Researcher: A phenylalanine on a target helix sits amid the nonpolar side chains of this site. The target is integration host factor subunit alpha from Fusobacterium: MMKKKDFVALYQELGNIESFSVAAQQVELFMETMKVAMEKDDLVILRKFGNFEKRILKGREGRNPKTGEMIMTETKYRVNFKPASTFNKRIDDFTKGQEKSSKKKSRKLKNK

The starting design is a 63-residue minibinder: SEAQKEVSQASSNLFQAMKDYLQAVKAGDEEAEKQGLDNVVKAFDVFIDAIEKLIKEKEKANQ

Predicted complex (target, then binder):
Amino acid sequence: MMKKKDFVALYQELGNIESFSVAAQQVELFMETMKVAMEKDDLVILRKFGNFEKRILKGREGRNPKTGEMIMTETKYRVNFKPASTFNKRIDDFTKGQEKSSKKKSRKLKNK
Amino acid sequence: SEAQKEVSQASSNLFQAMKDYLQAVKAGDEEAEKQGLDNVVKAFDVFIDAIEKLIKEKEKANQ
Repeated sequence: MMKKKDFVALYQELGNIESFSVAAQQVELFMETMKVAMEKDDLVILRKFGNFEKRILKGREGRNPKTGEMIMTETKYRVNFKPASTFNKRIDDFTKGQEKSSKKKSRKLKNK
Repeated sequence: SEAQKEVSQASSNLFQAMKDYLQAVKAGDEEAEKQGLDNVVKAFDVFIDAIEKLIKEKEKANQ
């Protein structure tokens, strides 16, 4: 599991950023920018990365299990992330490549 | 290297674009907000492309 500190360190390396503190500021700014954008728009599209979508979860009729009364469940809003097809393909290709390497090593050891 | 310079420049440009967008939001300037978000998206595209080039360069050097 990658924690935020480890993610910032990776961001610093890939971004060729001299200071961890500056990299952390940029990561925090990206997260805040996304939140603000989603407050103002229903859809944010980042090419080759994915789409952030605001989705409504409409309230529904239900029954109070204690009283049997009809009630309306609360309407909620959610942000969904839909990865770009190139993102999913990159992960799928990498993961399948790792699985094949592991299986070949295991079979070689067992067949000896 | 040129790929490292491109990443550094793209990172700086993206950082500035995000600051400009949030400033426009605080000011309530609707036209600047729309332009600002477009600028962030474009800067992000450039940044991602620069990183892809750098990763490919590092992978080739390690072969």

How do they meet?

Modeller: Every structure and binding outcome here is a computational prediction, and none comes from an assay. That phenylalanine is the target's F30, met by M18 from binder helix 1 and F44 from binder helix 2. Helix 1 reaches from the target's N16 loop along the helix bearing Q26, T33 and V36. Helix 2 sets acidic side chains against the target's K40, R47 and K48.

Researcher: Call the best design so far the template, with each swap made on it. Is the S11R variant a stronger binder?

Modeller: No, it is predicted to bind about as well. S11, in helix 1, hydrogen-bonds to the target's Q26. Arginine instead bonds to the backbone of target G15 and lies against I17 and Q26, while binder I48 and I51 pick up contacts with target K48 and L14. These bring no net gain, so serine stays.

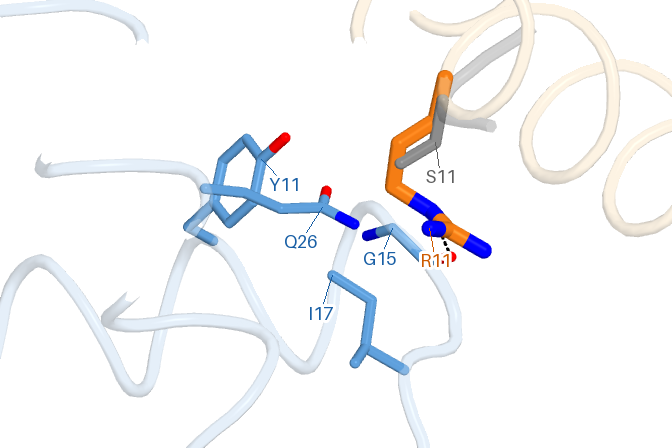
S11R near target Y11, G15, I17 and Q26, with the old side chain gray, the new one orange and target residues blue. The close-ups each come from a single predicted structure, whose polar contacts are dashed; the text goes by what most predictions agree on, which may be fewer bonds.

Researcher: In the model, does K26Q tighten or loosen the complex?

Modeller: Neither. At this helix 1 position, neither lysine nor glutamine keeps up any contact with the target, which probably explains the indifference. The template keeps K26.

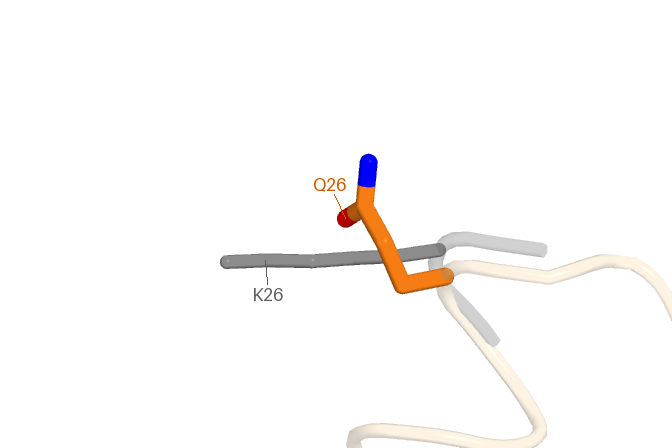
K26Q, with no target residue close enough to be drawn.

Researcher: True or false: compared with the template, Y21F changes binding very little.

Modeller: True, as predicted. Either ring rests on the target's T33, V36 and A37 from helix 1, and binder I48 gains a contact with target K48. The tyrosine hydroxyl therefore seems dispensable, but removing it offers no advantage and Y21 remains.

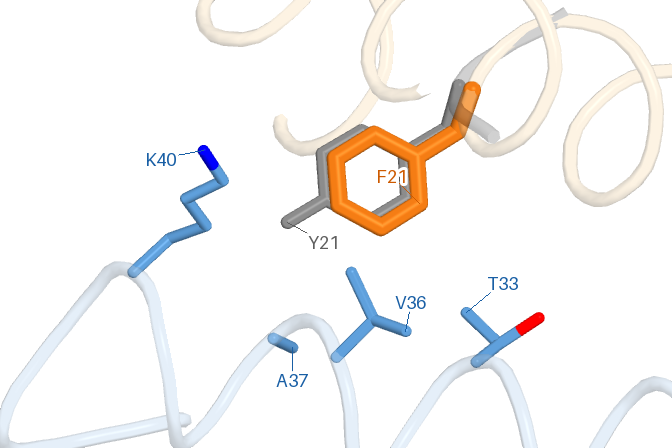
Y21F beside target T33, V36, A37 and K40.

Researcher: What's the binding outcome of V41K?

Modeller: A predicted improvement, and K41 enters the template. Valine in helix 2 only grazes the target strand at I45 and L46, and lysine just as lightly brushes those and V44. Elsewhere, binder L22 now meets target L29, and binder L37 meets target A37. The benefit may come from how the helices settle, since lysine itself touches so little.

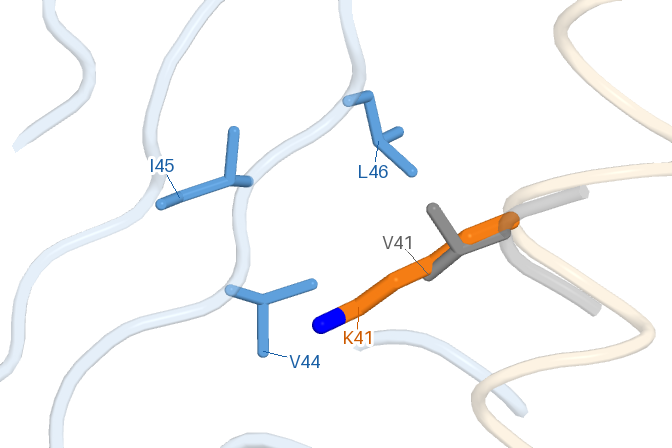
V41K next to target V44, I45 and L46.

Researcher: Is the Q4E variant a stronger binder?

Modeller: Yes, it is predicted to be stronger, and E4 is kept. Near the start of helix 1, both residues make the same backbone hydrogen bond with the target's N16, so the contacts don't explain the gain. Added negative charge might suit this lysine-rich target.

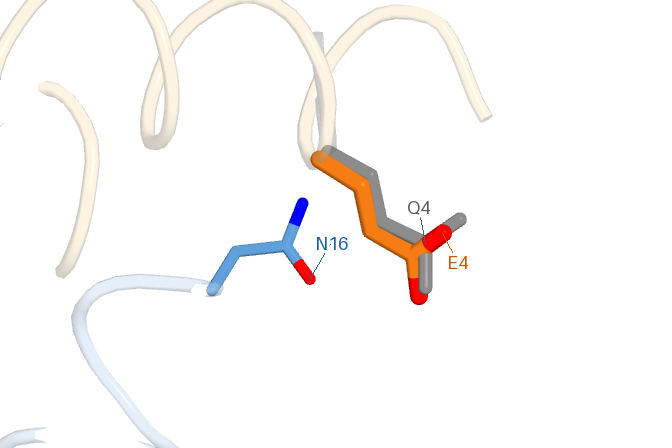
Q4E beside target N16.

Researcher: Does M18I tighten or loosen the modelled complex?

Modeller: It loosens it greatly. M18 extends from helix 1 onto the target's L29, F30 and T33, whereas the isoleucine variant cannot be placed on the target with confidence. Isoleucine is also nonpolar, but shorter and branched near the backbone, so methionine's reach and flexibility probably matter. M18 stays.

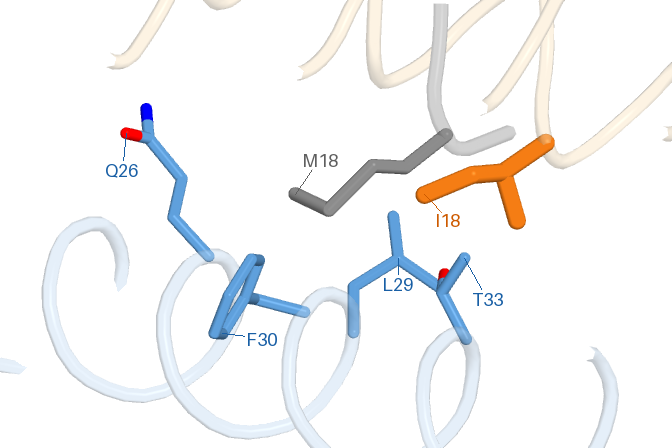
M18I among target Q26, L29, F30 and T33.

Researcher: True or false: on the present template, with E4 and K41, S11R changes binding very little.

Modeller: False; predicted binding deteriorates sharply, and S11 stays. Serine here only skims the target's G15, I17 and Q26. Arginine makes the same contacts as before, but now binder E4 and S8 lose their hydrogen bonds to target N16. Its bulk may disturb the fit against that loop. A swap that is neutral on one template can be costly on another.

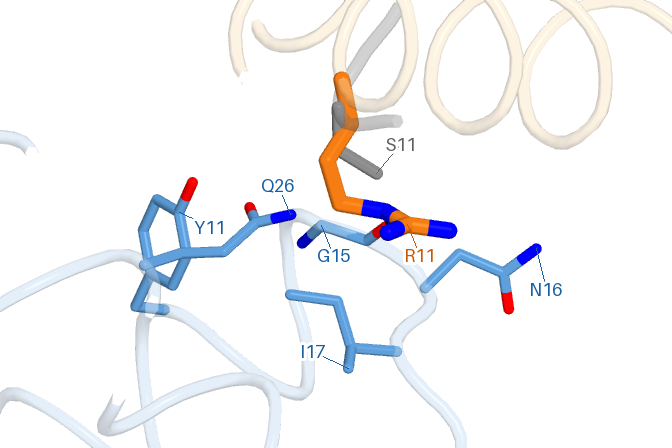
S11R near target Y11, G15, N16, I17 and Q26.

Researcher: What does E33K do to binding?

Modeller: It brings a large predicted reduction. E33, in helix 2, lies against the target's K40 and forms a salt bridge with it. With lysine, no reliable bound arrangement emerges, plausibly because attraction becomes repulsion between positive charges. The template retains E33.

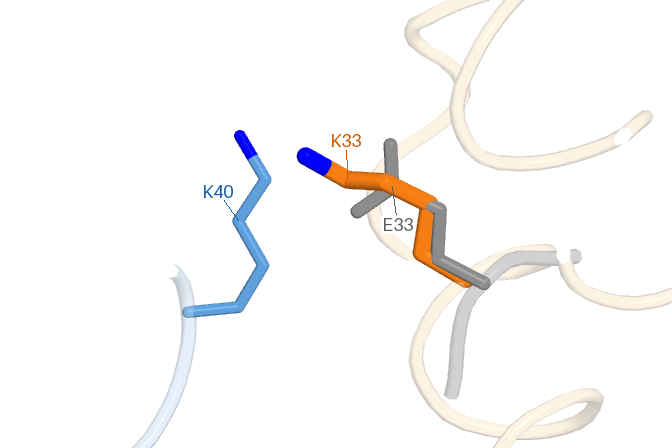
E33K opposite target K40.

Researcher: Does the L14F variant bind more strongly?

Modeller: Yes, in the prediction, and F14 joins the template. Leucine in helix 1 scarcely reaches the target's Y11, while phenylalanine settles against target F30. The larger aromatic side chain likely fills nonpolar space that leucine leaves open.

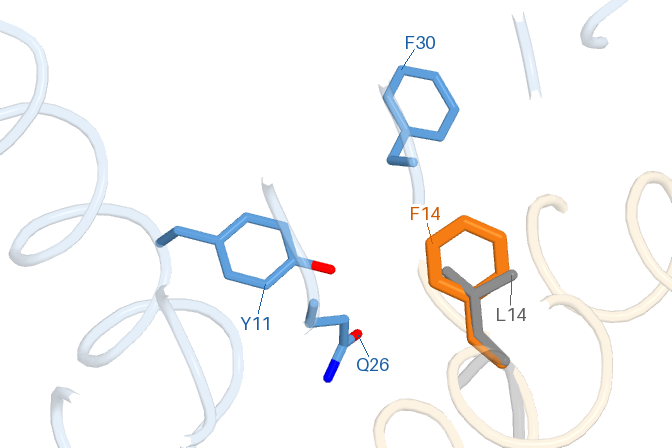
L14F with target Y11, Q26 and F30.

Researcher: In the model, is the complex tighter or looser with Y21N?

Modeller: Much looser, so Y21 stays. In this template the tyrosine rests on the target's T33, and with asparagine the binder's placement becomes uncertain. Since phenylalanine is tolerated, the likely problem is trading a broad ring for a small polar amide.

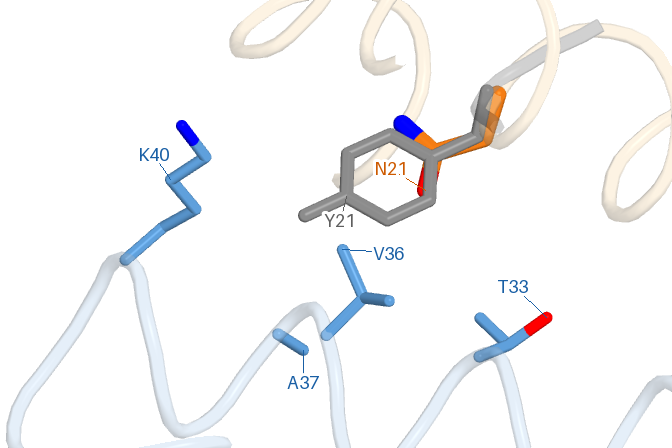
Y21N facing target T33, V36, A37 and K40.

Researcher: True or false: S8D makes little difference to binding.

Modeller: False; computed binding is far weaker, and S8 is retained. From helix 1, serine hydrogen-bonds to both the side chain and the backbone of the target's N16. Aspartate still bonds to N16 but loses the backbone link, and binder E4 and V7 lose their hold on N16 too. Serine's hydroxyl can donate a hydrogen bond, which a carboxylate cannot, and this loop may need that.

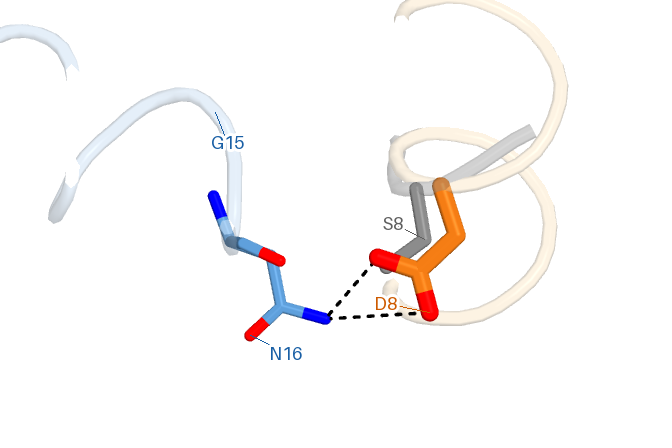
S8D beside target G15 and N16.

Researcher: What's the outcome for Y21Q?

Modeller: A large drop in predicted binding. Tyrosine's contact with target T33 gives way to a complex with no dependable geometry. Glutamine is longer than asparagine yet also fails, which suggests this spot needs a ring's nonpolar surface more than mere reach. The template is unchanged.

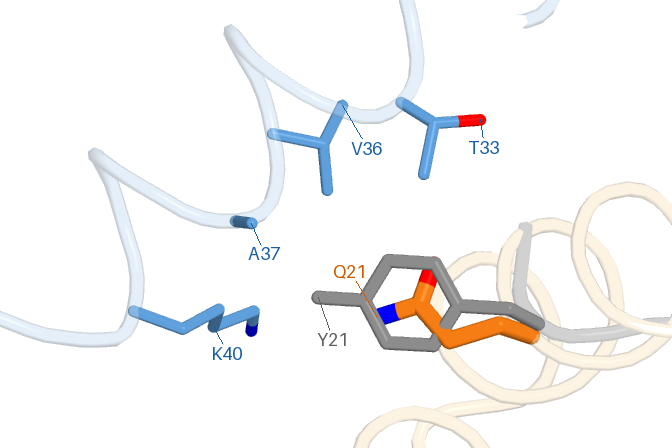
Y21Q near target T33, V36, A37 and K40.

Researcher: Is the variant with both F15M and D45Q a stronger binder?

Modeller: Yes, it is modelled as stronger, and both swaps carry forward. In helix 1, F15 covers the target's Q25, Q26 and L29, and methionine keeps Q25 and Q26. In helix 2, Q45 still leans on target R47 but gives up aspartate's salt bridge. Those losses don't account for an improvement, and neither swap can be credited alone.

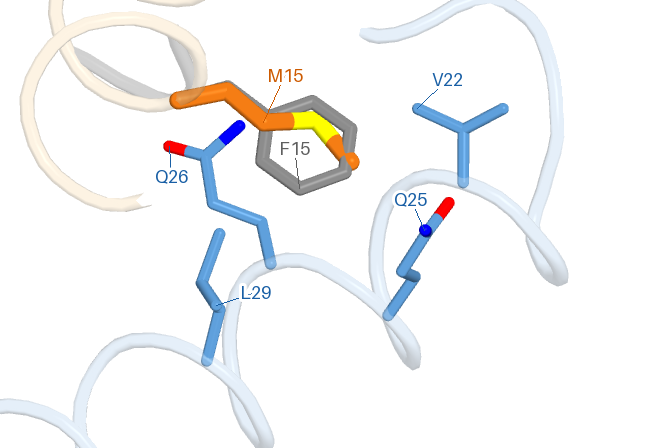
F15M with target V22, Q25, Q26 and L29.

Researcher: Does F44V tighten or loosen the computed complex?

Modeller: It loosens it. F44 reaches from helix 2 into a cluster formed by the target's F30, L46 and F49, whereas valine only grazes L46. Binder F14 gains a contact with target Q26, but that apparently cannot make up for the vacated space. F44 stays.

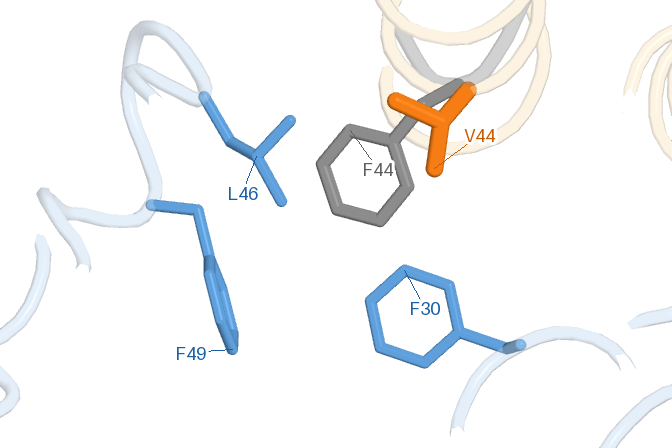
F44V against target F30, L46 and F49.

Researcher: True or false: K41D leaves binding much as it is.

Modeller: False; predicted binding deteriorates, so K41 stays. Like lysine, aspartate only brushes the target, here at I45, L46 and R47. Binder Q45 gains a hydrogen bond to the R47 backbone, but binder Y21 loses target V36 and binder F44 loses target F30. The cost may lie in that lost packing, and negative charge evidently doesn't help everywhere.

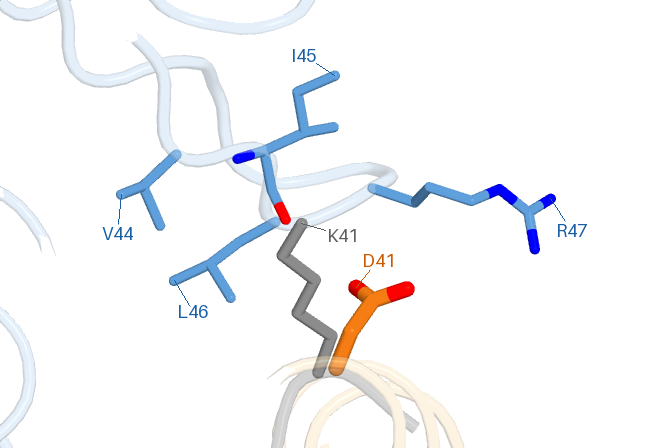
K41D alongside target V44, I45, L46 and R47.

Researcher: And the binding outcome of K41R?

Modeller: No meaningful shift is predicted. Arginine hydrogen-bonds to the backbone of the target's I45 and rests on L46, closer engagement than lysine manages, yet without benefit. With valine and aspartate both behind lysine, a long positive side chain may be what counts. The template keeps K41.

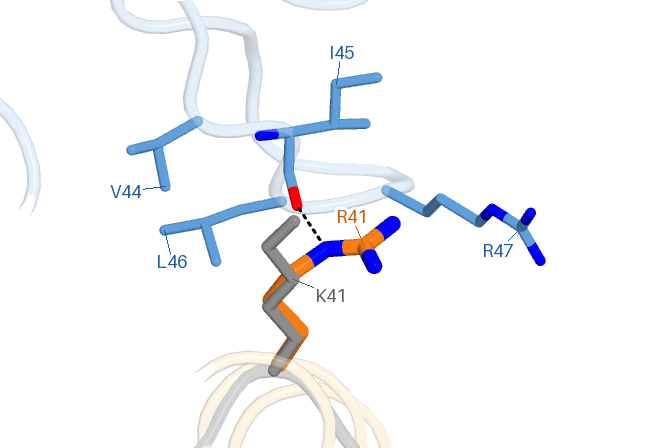
K41R alongside target V44, I45, L46 and R47.

Researcher: Is the F44L variant a stronger binder?

Modeller: No, it is predicted to be weaker, and F44 remains. Leucine holds the target's L46 but misses F30 and F49. Binder F14 and I55 gain contacts with target Q26 and L14, while binder Y21 and Q45 lose target A37 and R47, and binder D49 loses its salt bridge to target K48. As with valine, a smaller aliphatic group seems unable to span this cluster.

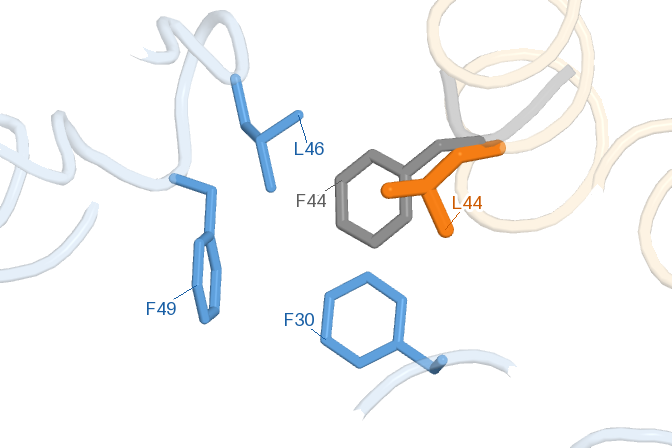
F44L against target F30, L46 and F49.

Researcher: In the model, does S11T tighten or loosen the complex?

Modeller: Neither, so serine stays. S11 hydrogen-bonds to the target's Q26. Threonine bonds to the backbone of target G15, touches I17 and has a backbone hydrogen bond with Q26. Meanwhile binder V7 loses its contact with target N16, binder S8 its bond to the N16 backbone, and binder F47 its contact with target G15. Gains and losses appear to cancel.

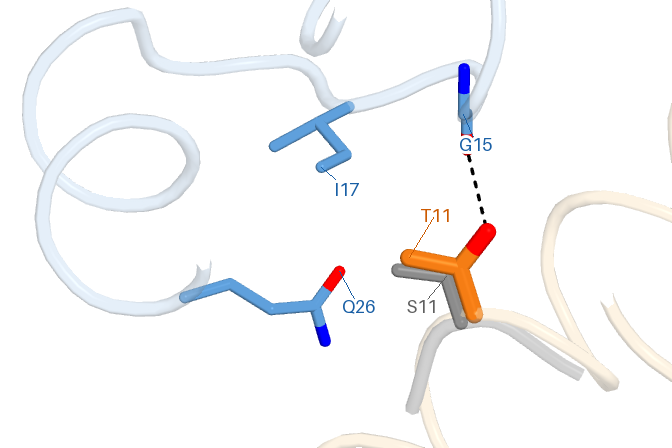
S11T near target G15, I17 and Q26.

Researcher: Which design is best overall?

Modeller: The one carrying Q4E, L14F, F15M, V41K and D45Q. It is predicted to bind far better than the start, with a confidently modelled interface. Its sequence is: SEAEKEVSQASSNFMQAMKDYLQAVKAGDEEAEKQGLDNVKKAFQVFIDAIEKLIKEKEKANQ

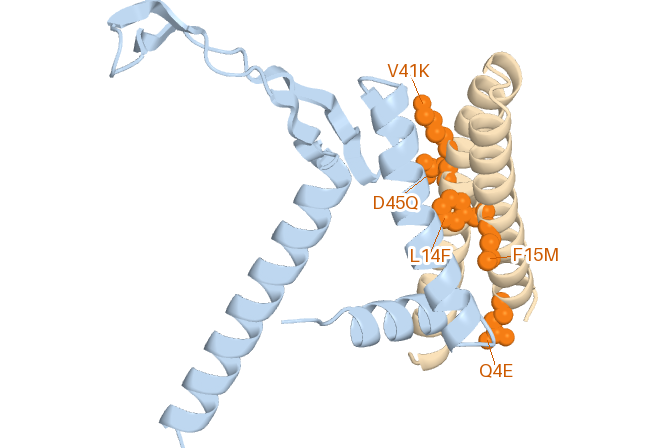
The whole final complex, with the target pale blue, the binder pale orange and side chains that differ from the start as orange spheres.

Researcher: So what does this target want from a binder?

Modeller: The predictions favor a nonpolar core around the target's F30, with phenylalanine at binder positions 14 and 44 and flexible methionine at 18. Further along the target helix, near T33, they favor an aromatic ring at binder position 21, either tyrosine or phenylalanine.

Around that core, they favor a small hydrogen-bond donor at binder position 8 for the target's N16 loop, and an acid at binder position 33 for target K40. The binder also fares well with glutamate at 4, serine or threonine at 11, and lysine or arginine at 41. Its M15 and Q45 are supported only as a pair.

On the binder, the predictions argue against smaller aliphatic residues at 44, isoleucine at 18, polar amides at 21, a reversed charge at 33 and aspartate at 8 or 41. Arginine at 11 is also best avoided once E4 and K41 are in place.